The binder covered a largely helical surface of UPF0122 protein BN3662_00812 from Bacillota, where a strip of leucine and isoleucine side chains ran between charged residues and a short loop. All structures were predictions, and all changes in binding came from a computational assessment of those interfaces rather than from measurement.

Target sequence: MTSEDRLEKTTHVLSLLDLYGDLLTAKQQDYLNFYYQDDLSLSEIAEELGVSRNAVFDQIRRATRILEDYEEKLHLLKKHQERLALIDQIETEEQIEHDKLEDYLQRLKEI

Starting nanobody (VHH), numbered sequentially rather than by an antibody scheme: EVQLVESGGGVVQPGGSLRLSCVASRIDSRLSLIAWYRQTPGNQRDWLATILSSGTTYYADSVKGRFTVSRDNAKNTVYLQMNSLRPEDTALYYCRDFLNDYWGQGTLVTVSS

Predicted complex (target, then binder):
Amino acid sequence: MTSEDRLEKTTHVLSLLDLYGDLLTAKQQDYLNFYYQDDLSLSEIAEELGVSRNAVFDQIRRATRILEDYEEKLHLLKKHQERLALIDQIETEEQIEHDKLEDYLQRLKEI
Amino acid sequence: EVQLVESGGGVVQPGGSLRLSCVASRIDSRLSLIAWYRQTPGNQRDWLATILSSGTTYYADSVKGRFTVSRDNAKNTVYLQMNSLRPEDTALYYCRDFLNDYWGQGTLVTVSS
């Protein structure tokens, strides 16, 4: 896995955690934060929690799958990204006419 | 988690002024495209003004020249300065953050003699 791929994965999981983390148990949240936010290795987490490295890996994998499952059903991250893209379009457009701005705002509401 | 809080509403006489504030509840949540709306009972929310993250502003014809929207990114706050207020400006005023898809709870403005 390249440094770019690791950063992309980390960003993705942290985005999902921000959106859906409250639906996880506190322990599941801790595993993901240790690994993705605090950048601890599996071994470091295992030592901290007094469990095997394989147990840590399994917990991270299962917690991540739960977040992705929520996203597959609710699409909150996808919708946020769509809003970002449309807002970026609005921000770069010069002198938006009133009717066009109202259309943009309506499109944002419908996402 | 992220919510918008409007404040600054109150009772004012015709011709008066009020300044409304819209702030994100979390410091790390940056306001993006923000619009102000108002609503009277039984009616849809009417768009008043929009401010982009760049500071560019747009206004509905009904308030142009009387209302000014501005932002202070350091305080993560958007303002609506309302001057020359009229009884028909009486309404519940809302801000909306279009990136996070949030409405605030609203702040009541009453203009009466």

In the starting design, binder L33 in CDR1 and L52 in CDR2 met target I90, while neighbouring CDR2 serines hydrogen-bonded to target E91. CDR3 reached from target H80 and R83 across to L108 and K109. The framework also took part, with binder W47 against target H98, L101 and L105, and binder Y37 against target K109. Each variant was made from, and compared with, the best design so far, called the parent.

## Variant 1: L52K

The CDR2 mutation L52K was predicted to diminish binding sharply. The leucine had rested against target I90 and E91, and the lysine variant could not be placed reliably. Lost nonpolar packing may have outweighed any attraction between lysine and the nearby glutamate.

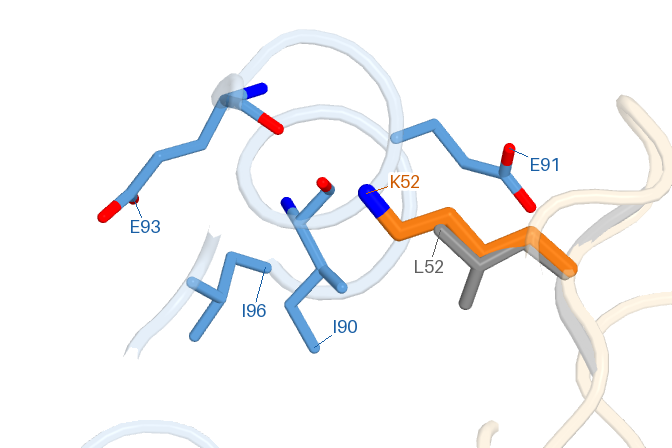
L52K overlaid on the parent pose, with the old side chain in gray, the new one in orange and target I90, E91, E93 and I96 in blue. Each close-up shows one of several predicted models, with close polar atoms joined by dashes; a bond that most other predictions lack is treated as absent in the text.

## Variant 2: F98M

In CDR3, F98M was predicted to be highly damaging. The phenylalanine had lain against target L105, L108 and K109, and no dependable complex emerged with methionine. Although also hydrophobic, a flexible methionine probably could not reproduce the ring's fit.

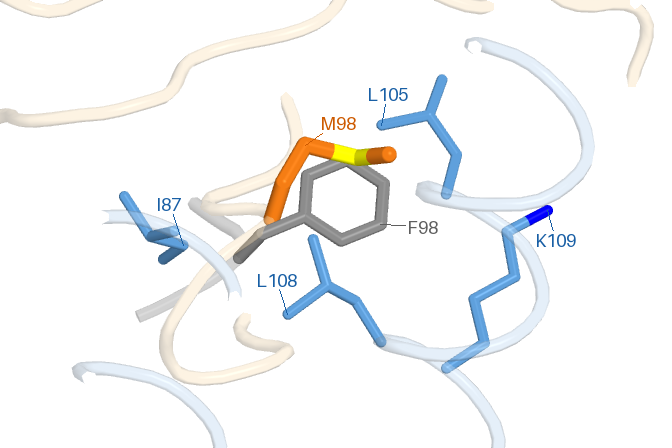
F98M on the parent pose, beside target L105, L108 and K109.

## Variant 3: Y58L/D101E

Together, Y58L in CDR2 and D101E in CDR3 greatly diminished predicted binding. Binder Y58 had hydrogen-bonded to the backbone of target I96 and packed against I96 and L101, while binder D101 had formed a salt bridge with target R83. Leucine cannot supply that hydrogen bond, and glutamate carries the charge farther out. The new pose was uncertain, and the two effects could not be separated.

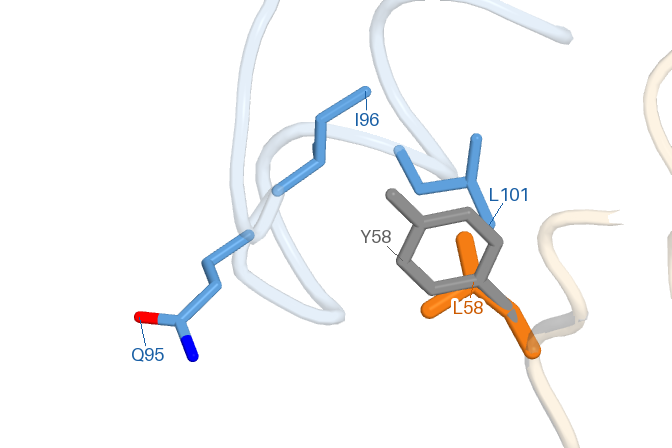
Y58L on the parent pose, near target Q95, I96 and L101.

## Variant 4: L33D/Y58N

L33D/Y58N, spanning CDR1 and CDR2, was predicted to be severely damaging. Aspartate put a charge where binder L33 had touched the nonpolar target residues I87 and I90, and asparagine removed the ring that had covered target I96 and L101. Either change could explain why no convincing binding mode was found.

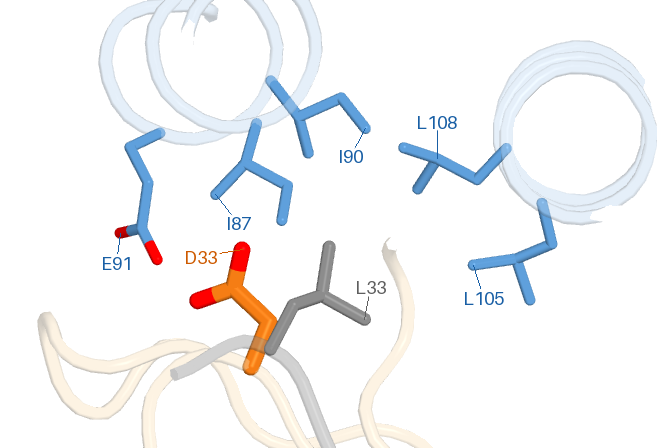
L33D on the parent pose, among target I87, I90, L105 and L108.

## Variant 5: L52S

Predicted binding diminished steeply with L52S. Serine is small and polar, and probably left bare the parts of target I90 and E91 that the CDR2 leucine had covered, although the new complex was too uncertain to show this.

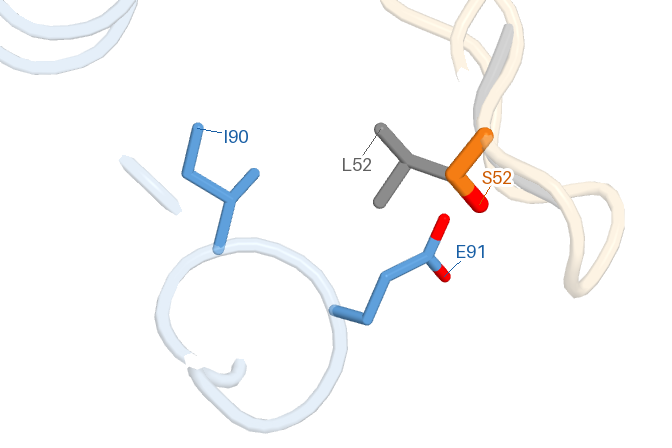
L52S on the parent pose, next to target I90 and E91.

## Variant 6: F98S

F98S was also predicted to be very damaging. It removed the CDR3 ring from target L105, L108 and K109, and the binder had no well-defined position afterwards. Loss of buried hydrophobic surface was the likely cause.

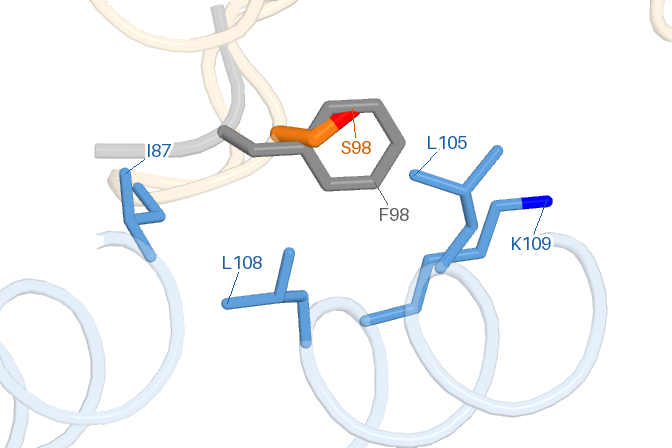
F98S on the parent pose, facing target L105, L108 and K109.

## Variant 7: T50S

The CDR2 mutation T50S was predicted to diminish binding greatly. Binder T50 had only grazed target L101 and L105, yet removing its methyl group left no reliable pose. Those slight contacts did not explain so large an effect.

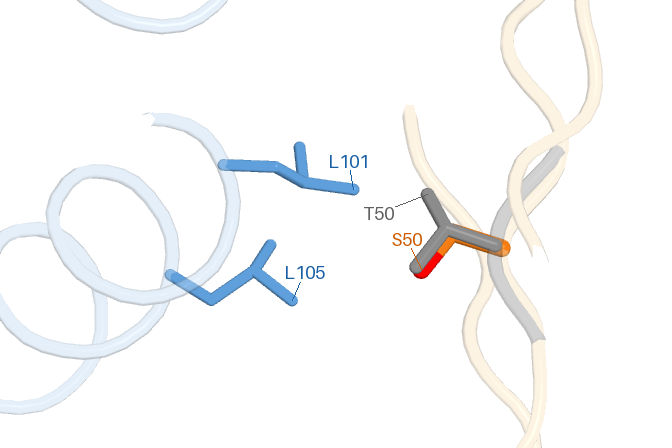
T50S on the parent pose, near target L101 and L105.

## Variant 8: L52R/F98L

L52R/F98L was predicted to be tolerated, leaving binding about unchanged. The binder shifted, and R52 traded the leucine's packing against target I90 and E91 for hydrogen bonds to the backbone of I90, E93 and E94 and contact with I96. Arginine's long, donor-rich side chain suits exposed backbone carbonyls. Binder L98 kept only target L105 among the ring's former partners.

In the shifted pose, binder S32 hydrogen-bonded to target E91. Binder L33 left target I90 and gained L101 and L105, which binder W47 lost. These gains and losses apparently balanced, and the starting design remained the parent.

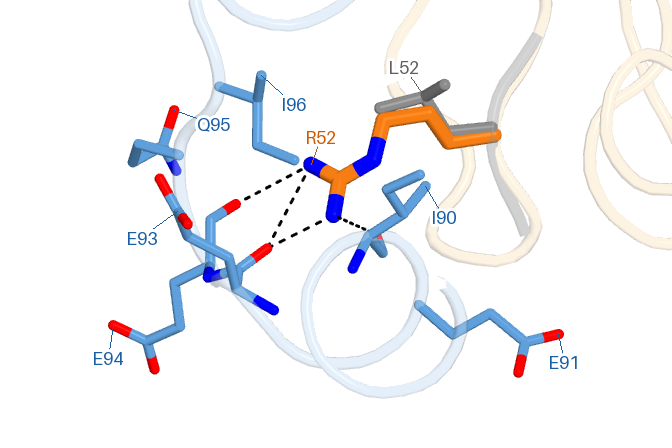
L52R with the parent overlaid on the new pose, beside target I90, E91, E93, E94 and I96.

## Variant 9: S53R/R96Y

S53R in CDR2 and R96Y in CDR3 were together predicted to boost binding. Binder R53 gave up the serine's side-chain hydrogen bond to target E91 but kept the backbone one, and formed salt bridges with target D88 and E91. Binder S54 gained a further hydrogen bond to E91. Binder Y96 still lay against target K109, without the like charge that arginine had placed there. Both mutations plausibly improved the charge match, though neither was tested alone. This variant became the parent.

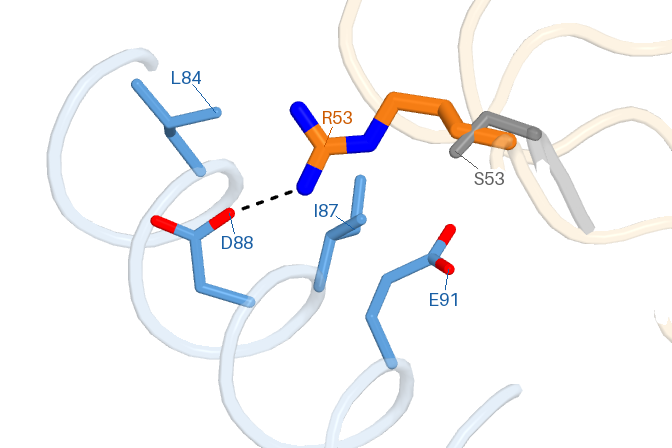
S53R with target L84, I87, D88 and E91.

## Variant 10: L33Y

On the new parent, L33Y was predicted to be strongly damaging. The CDR1 leucine had fitted against target I87 and I90, whereas the tyrosine variant gave no trustworthy complex. A larger ring with a polar tip may have been hard to accommodate on this nonpolar patch.

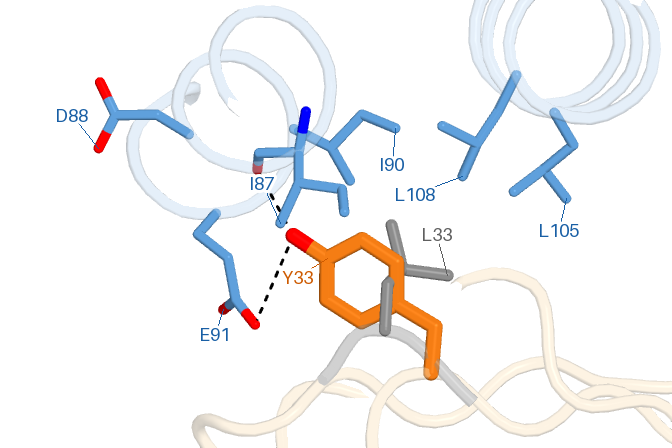
L33Y among target I87, I90, E91, L105 and L108.

## Variant 11: Y58K/Y96R

Combining Y58K with the reversion Y96R greatly diminished predicted binding. Lysine replaced the ring and hydroxyl that had engaged target I96 in the loop, and arginine restored a positive charge at the position facing target K109. Both could have contributed, but the binder's placement was unresolved.

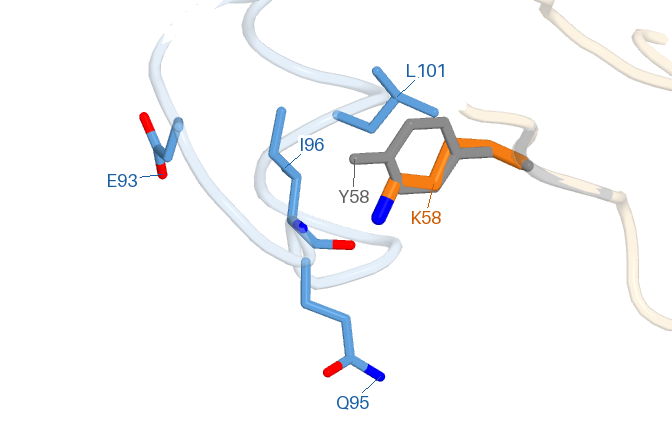
Y58K on the parent pose, near target E93, Q95, I96 and L101.

## Variant 12: S32I/L52W

The pair S32I/L52W was predicted to be highly damaging. Binder S32 in CDR1 had only brushed target I87, while binder L52 had sat against target I90 and E91. Both replacements added bulk, so crowding was a possible cause, though there was no reliable structure in which to check it.

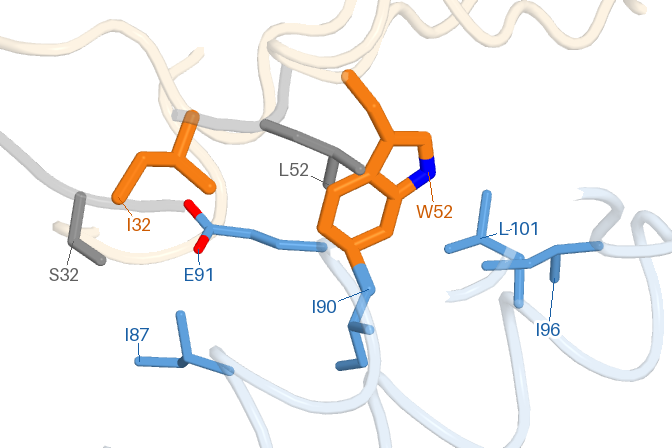
S32I and L52W with target I87, I90, E91, I96 and L101.

## Variant 13: S54D

S54D in CDR2 was predicted to be tolerated, with no clear change in binding. The serine had hydrogen-bonded to target E91 through both backbone and side chain, whereas aspartate scarcely reached it. Those bonds therefore seemed dispensable. The mutation was not carried forward.

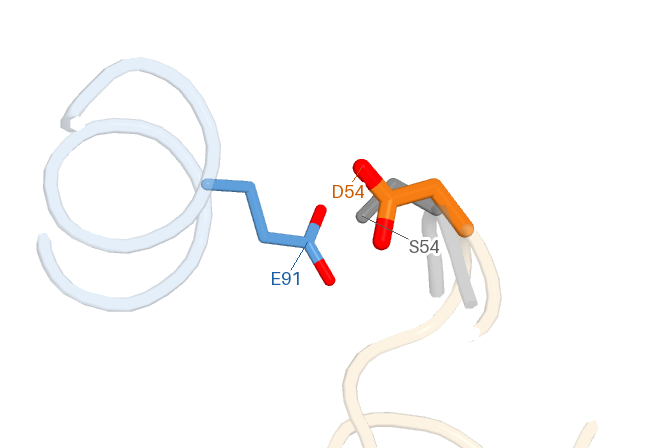
S54D beside target E91.

## Variant 14: L52Y/Y96R

Binding was predicted to diminish sharply with L52Y/Y96R. Tyrosine enlarged the side chain that had met target I90 and E91, and arginine again put a like charge at the position opposite target K109. No credible pose was obtained, so crowding and repulsion both remained possible explanations.

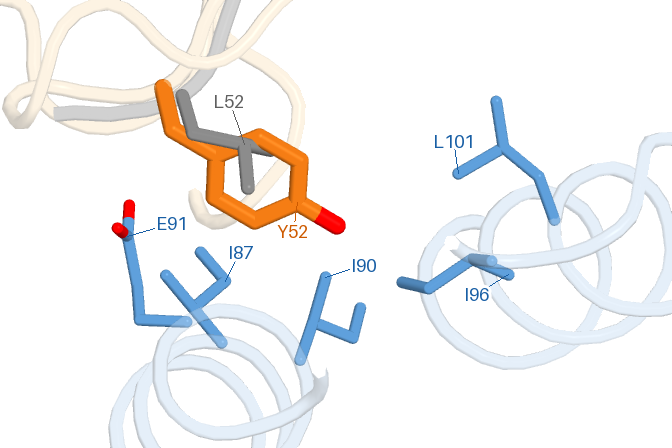
L52Y on the parent pose, among target I87, I90, E91 and I96.

## Variant 15: L33V/L99W

L33V in CDR1 with L99W in CDR3 was predicted to be severely damaging. Valine shortened the reach toward target I87 and I90, while tryptophan put a large ring where binder L99 had nestled among target H80, R83, L84 and I87. The complex was poorly defined, and neither mutation could be singled out.

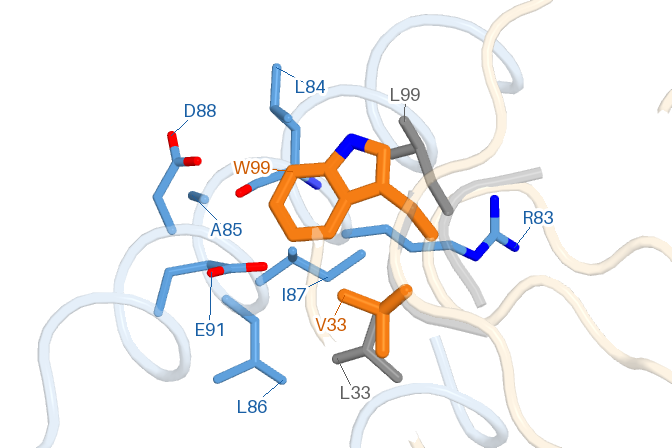
L33V and L99W on the parent pose, with target R83, L84 and I87.

## Variant 16: D101A

The CDR3 mutation D101A was predicted to be advantageous. It removed a salt bridge with target R83, which alanine hardly touched. Elsewhere, binder framework residue W103 gained contact with target K109, and binder R53 lost its salt bridge with target E91 while keeping the one with D88. The contacts did not readily explain the gain, although an exposed salt bridge may barely repay the cost of displacing water. D101A was carried forward with S53R/R96Y.

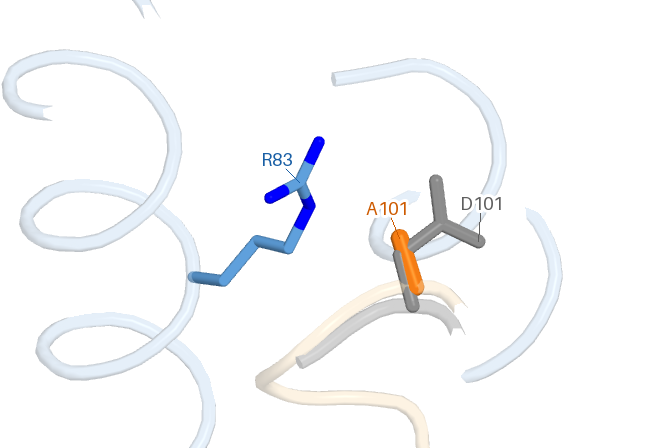
D101A beside target R83.

## Variant 17: Y58H/F98M

Y58H/F98M was predicted to diminish binding greatly. Histidine has less reach than the tyrosine that had bonded to the backbone of target I96, and methionine replaced the ring against target L105, L108 and K109. The new contacts were uncertain. F98M alone had been very damaging in the prediction for variant 2, so it may have sufficed here.

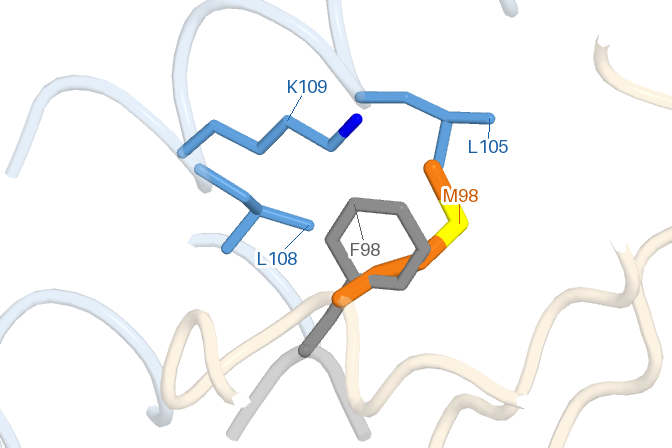
F98M on the parent pose, facing target L105, L108 and K109.

## Variant 18: F98W

Enlarging the CDR3 ring through F98W was predicted to be highly damaging. The variant could not be positioned with confidence, whereas phenylalanine had fitted against target L105, L108 and K109. Alongside the methionine and serine results, this suggested that size and shape mattered more than aromatic character alone.

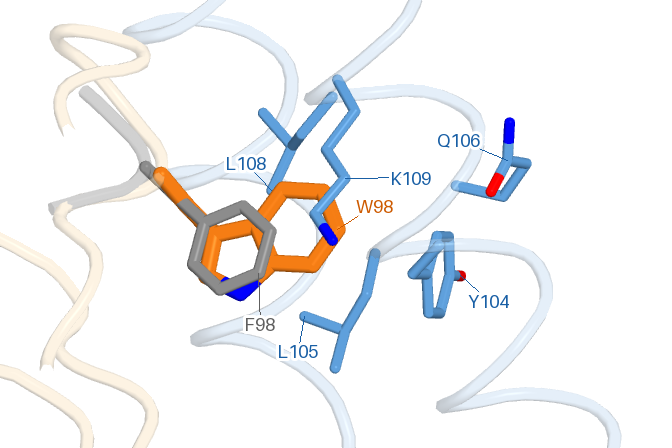
F98W on the parent pose, near target Y104, L105, L108 and K109.

## Variant 19: L99V

L99V in CDR3 was predicted to diminish binding, plainly but not drastically. Valine kept the packing against target L84 and I87, but met H80 and R83 through backbone hydrogen bonds instead. Target K109 lost its hydrogen bond with binder Y37 and its contact with binder W103. Binder W47 gained contact with target E102, and binder R53 touched target I87 and regained its salt bridge with E91. These additions apparently did not make up for the losses, and the parent was retained.

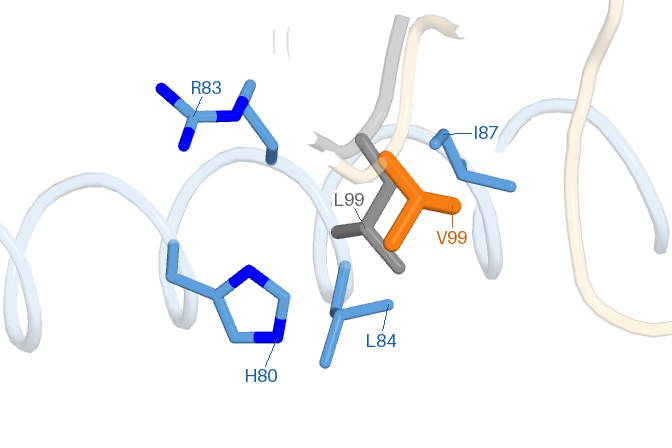
L99V with target H80, R83, L84 and I87.

## Final design and target preferences

The best design was S53R/R96Y/D101A, which had a confidently modelled interface and was predicted to bind far better than the start.

Final sequence: EVQLVESGGGVVQPGGSLRLSCVASRIDSRLSLIAWYRQTPGNQRDWLATILRSGTTYYADSVKGRFTVSRDNAKNTVYLQMNSLRPEDTALYYCYDFLNAYWGQGTLVTVSS

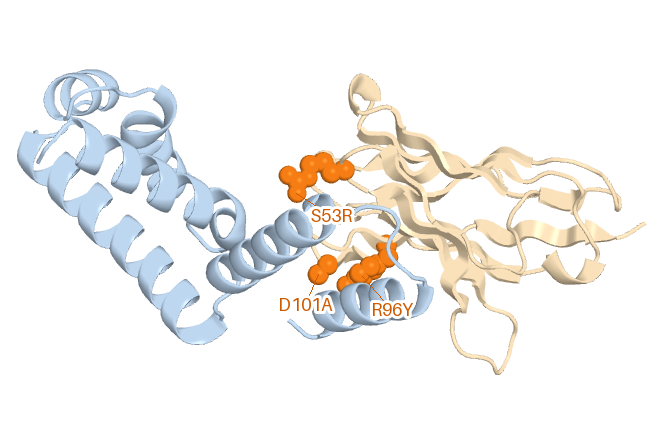
The final complex, with the target in pale blue, the binder in pale orange and the side chains introduced by S53R/R96Y/D101A as orange spheres.

The predictions favored a closely fitted hydrophobic core. This comprised leucines at binder positions 33 and 52 around target I90, phenylalanine at 98 against target L105 and L108, and leucine at 99 against target L84 and I87. Binder Y58 joined packing to a backbone hydrogen bond at target I96, although it was only ever mutated alongside another residue. Framework residues Y37, W47 and W103 completed the surface but were not varied.

Around this core, the predictions favored arginine at binder position 53, facing acidic target D88 and E91, together with an uncharged tyrosine at 96 beside target K109. Alanine was preferred to aspartate at binder position 101, and position 54 accepted serine or aspartate, so not every polar contact needed preserving.

The predictions argued against resizing core side chains or making them polar, against trimming binder T50 and, less directly, against a positive charge beside target K109. The only core change predicted to be tolerated, L52R/F98L, came with a shifted pose and offered no gain.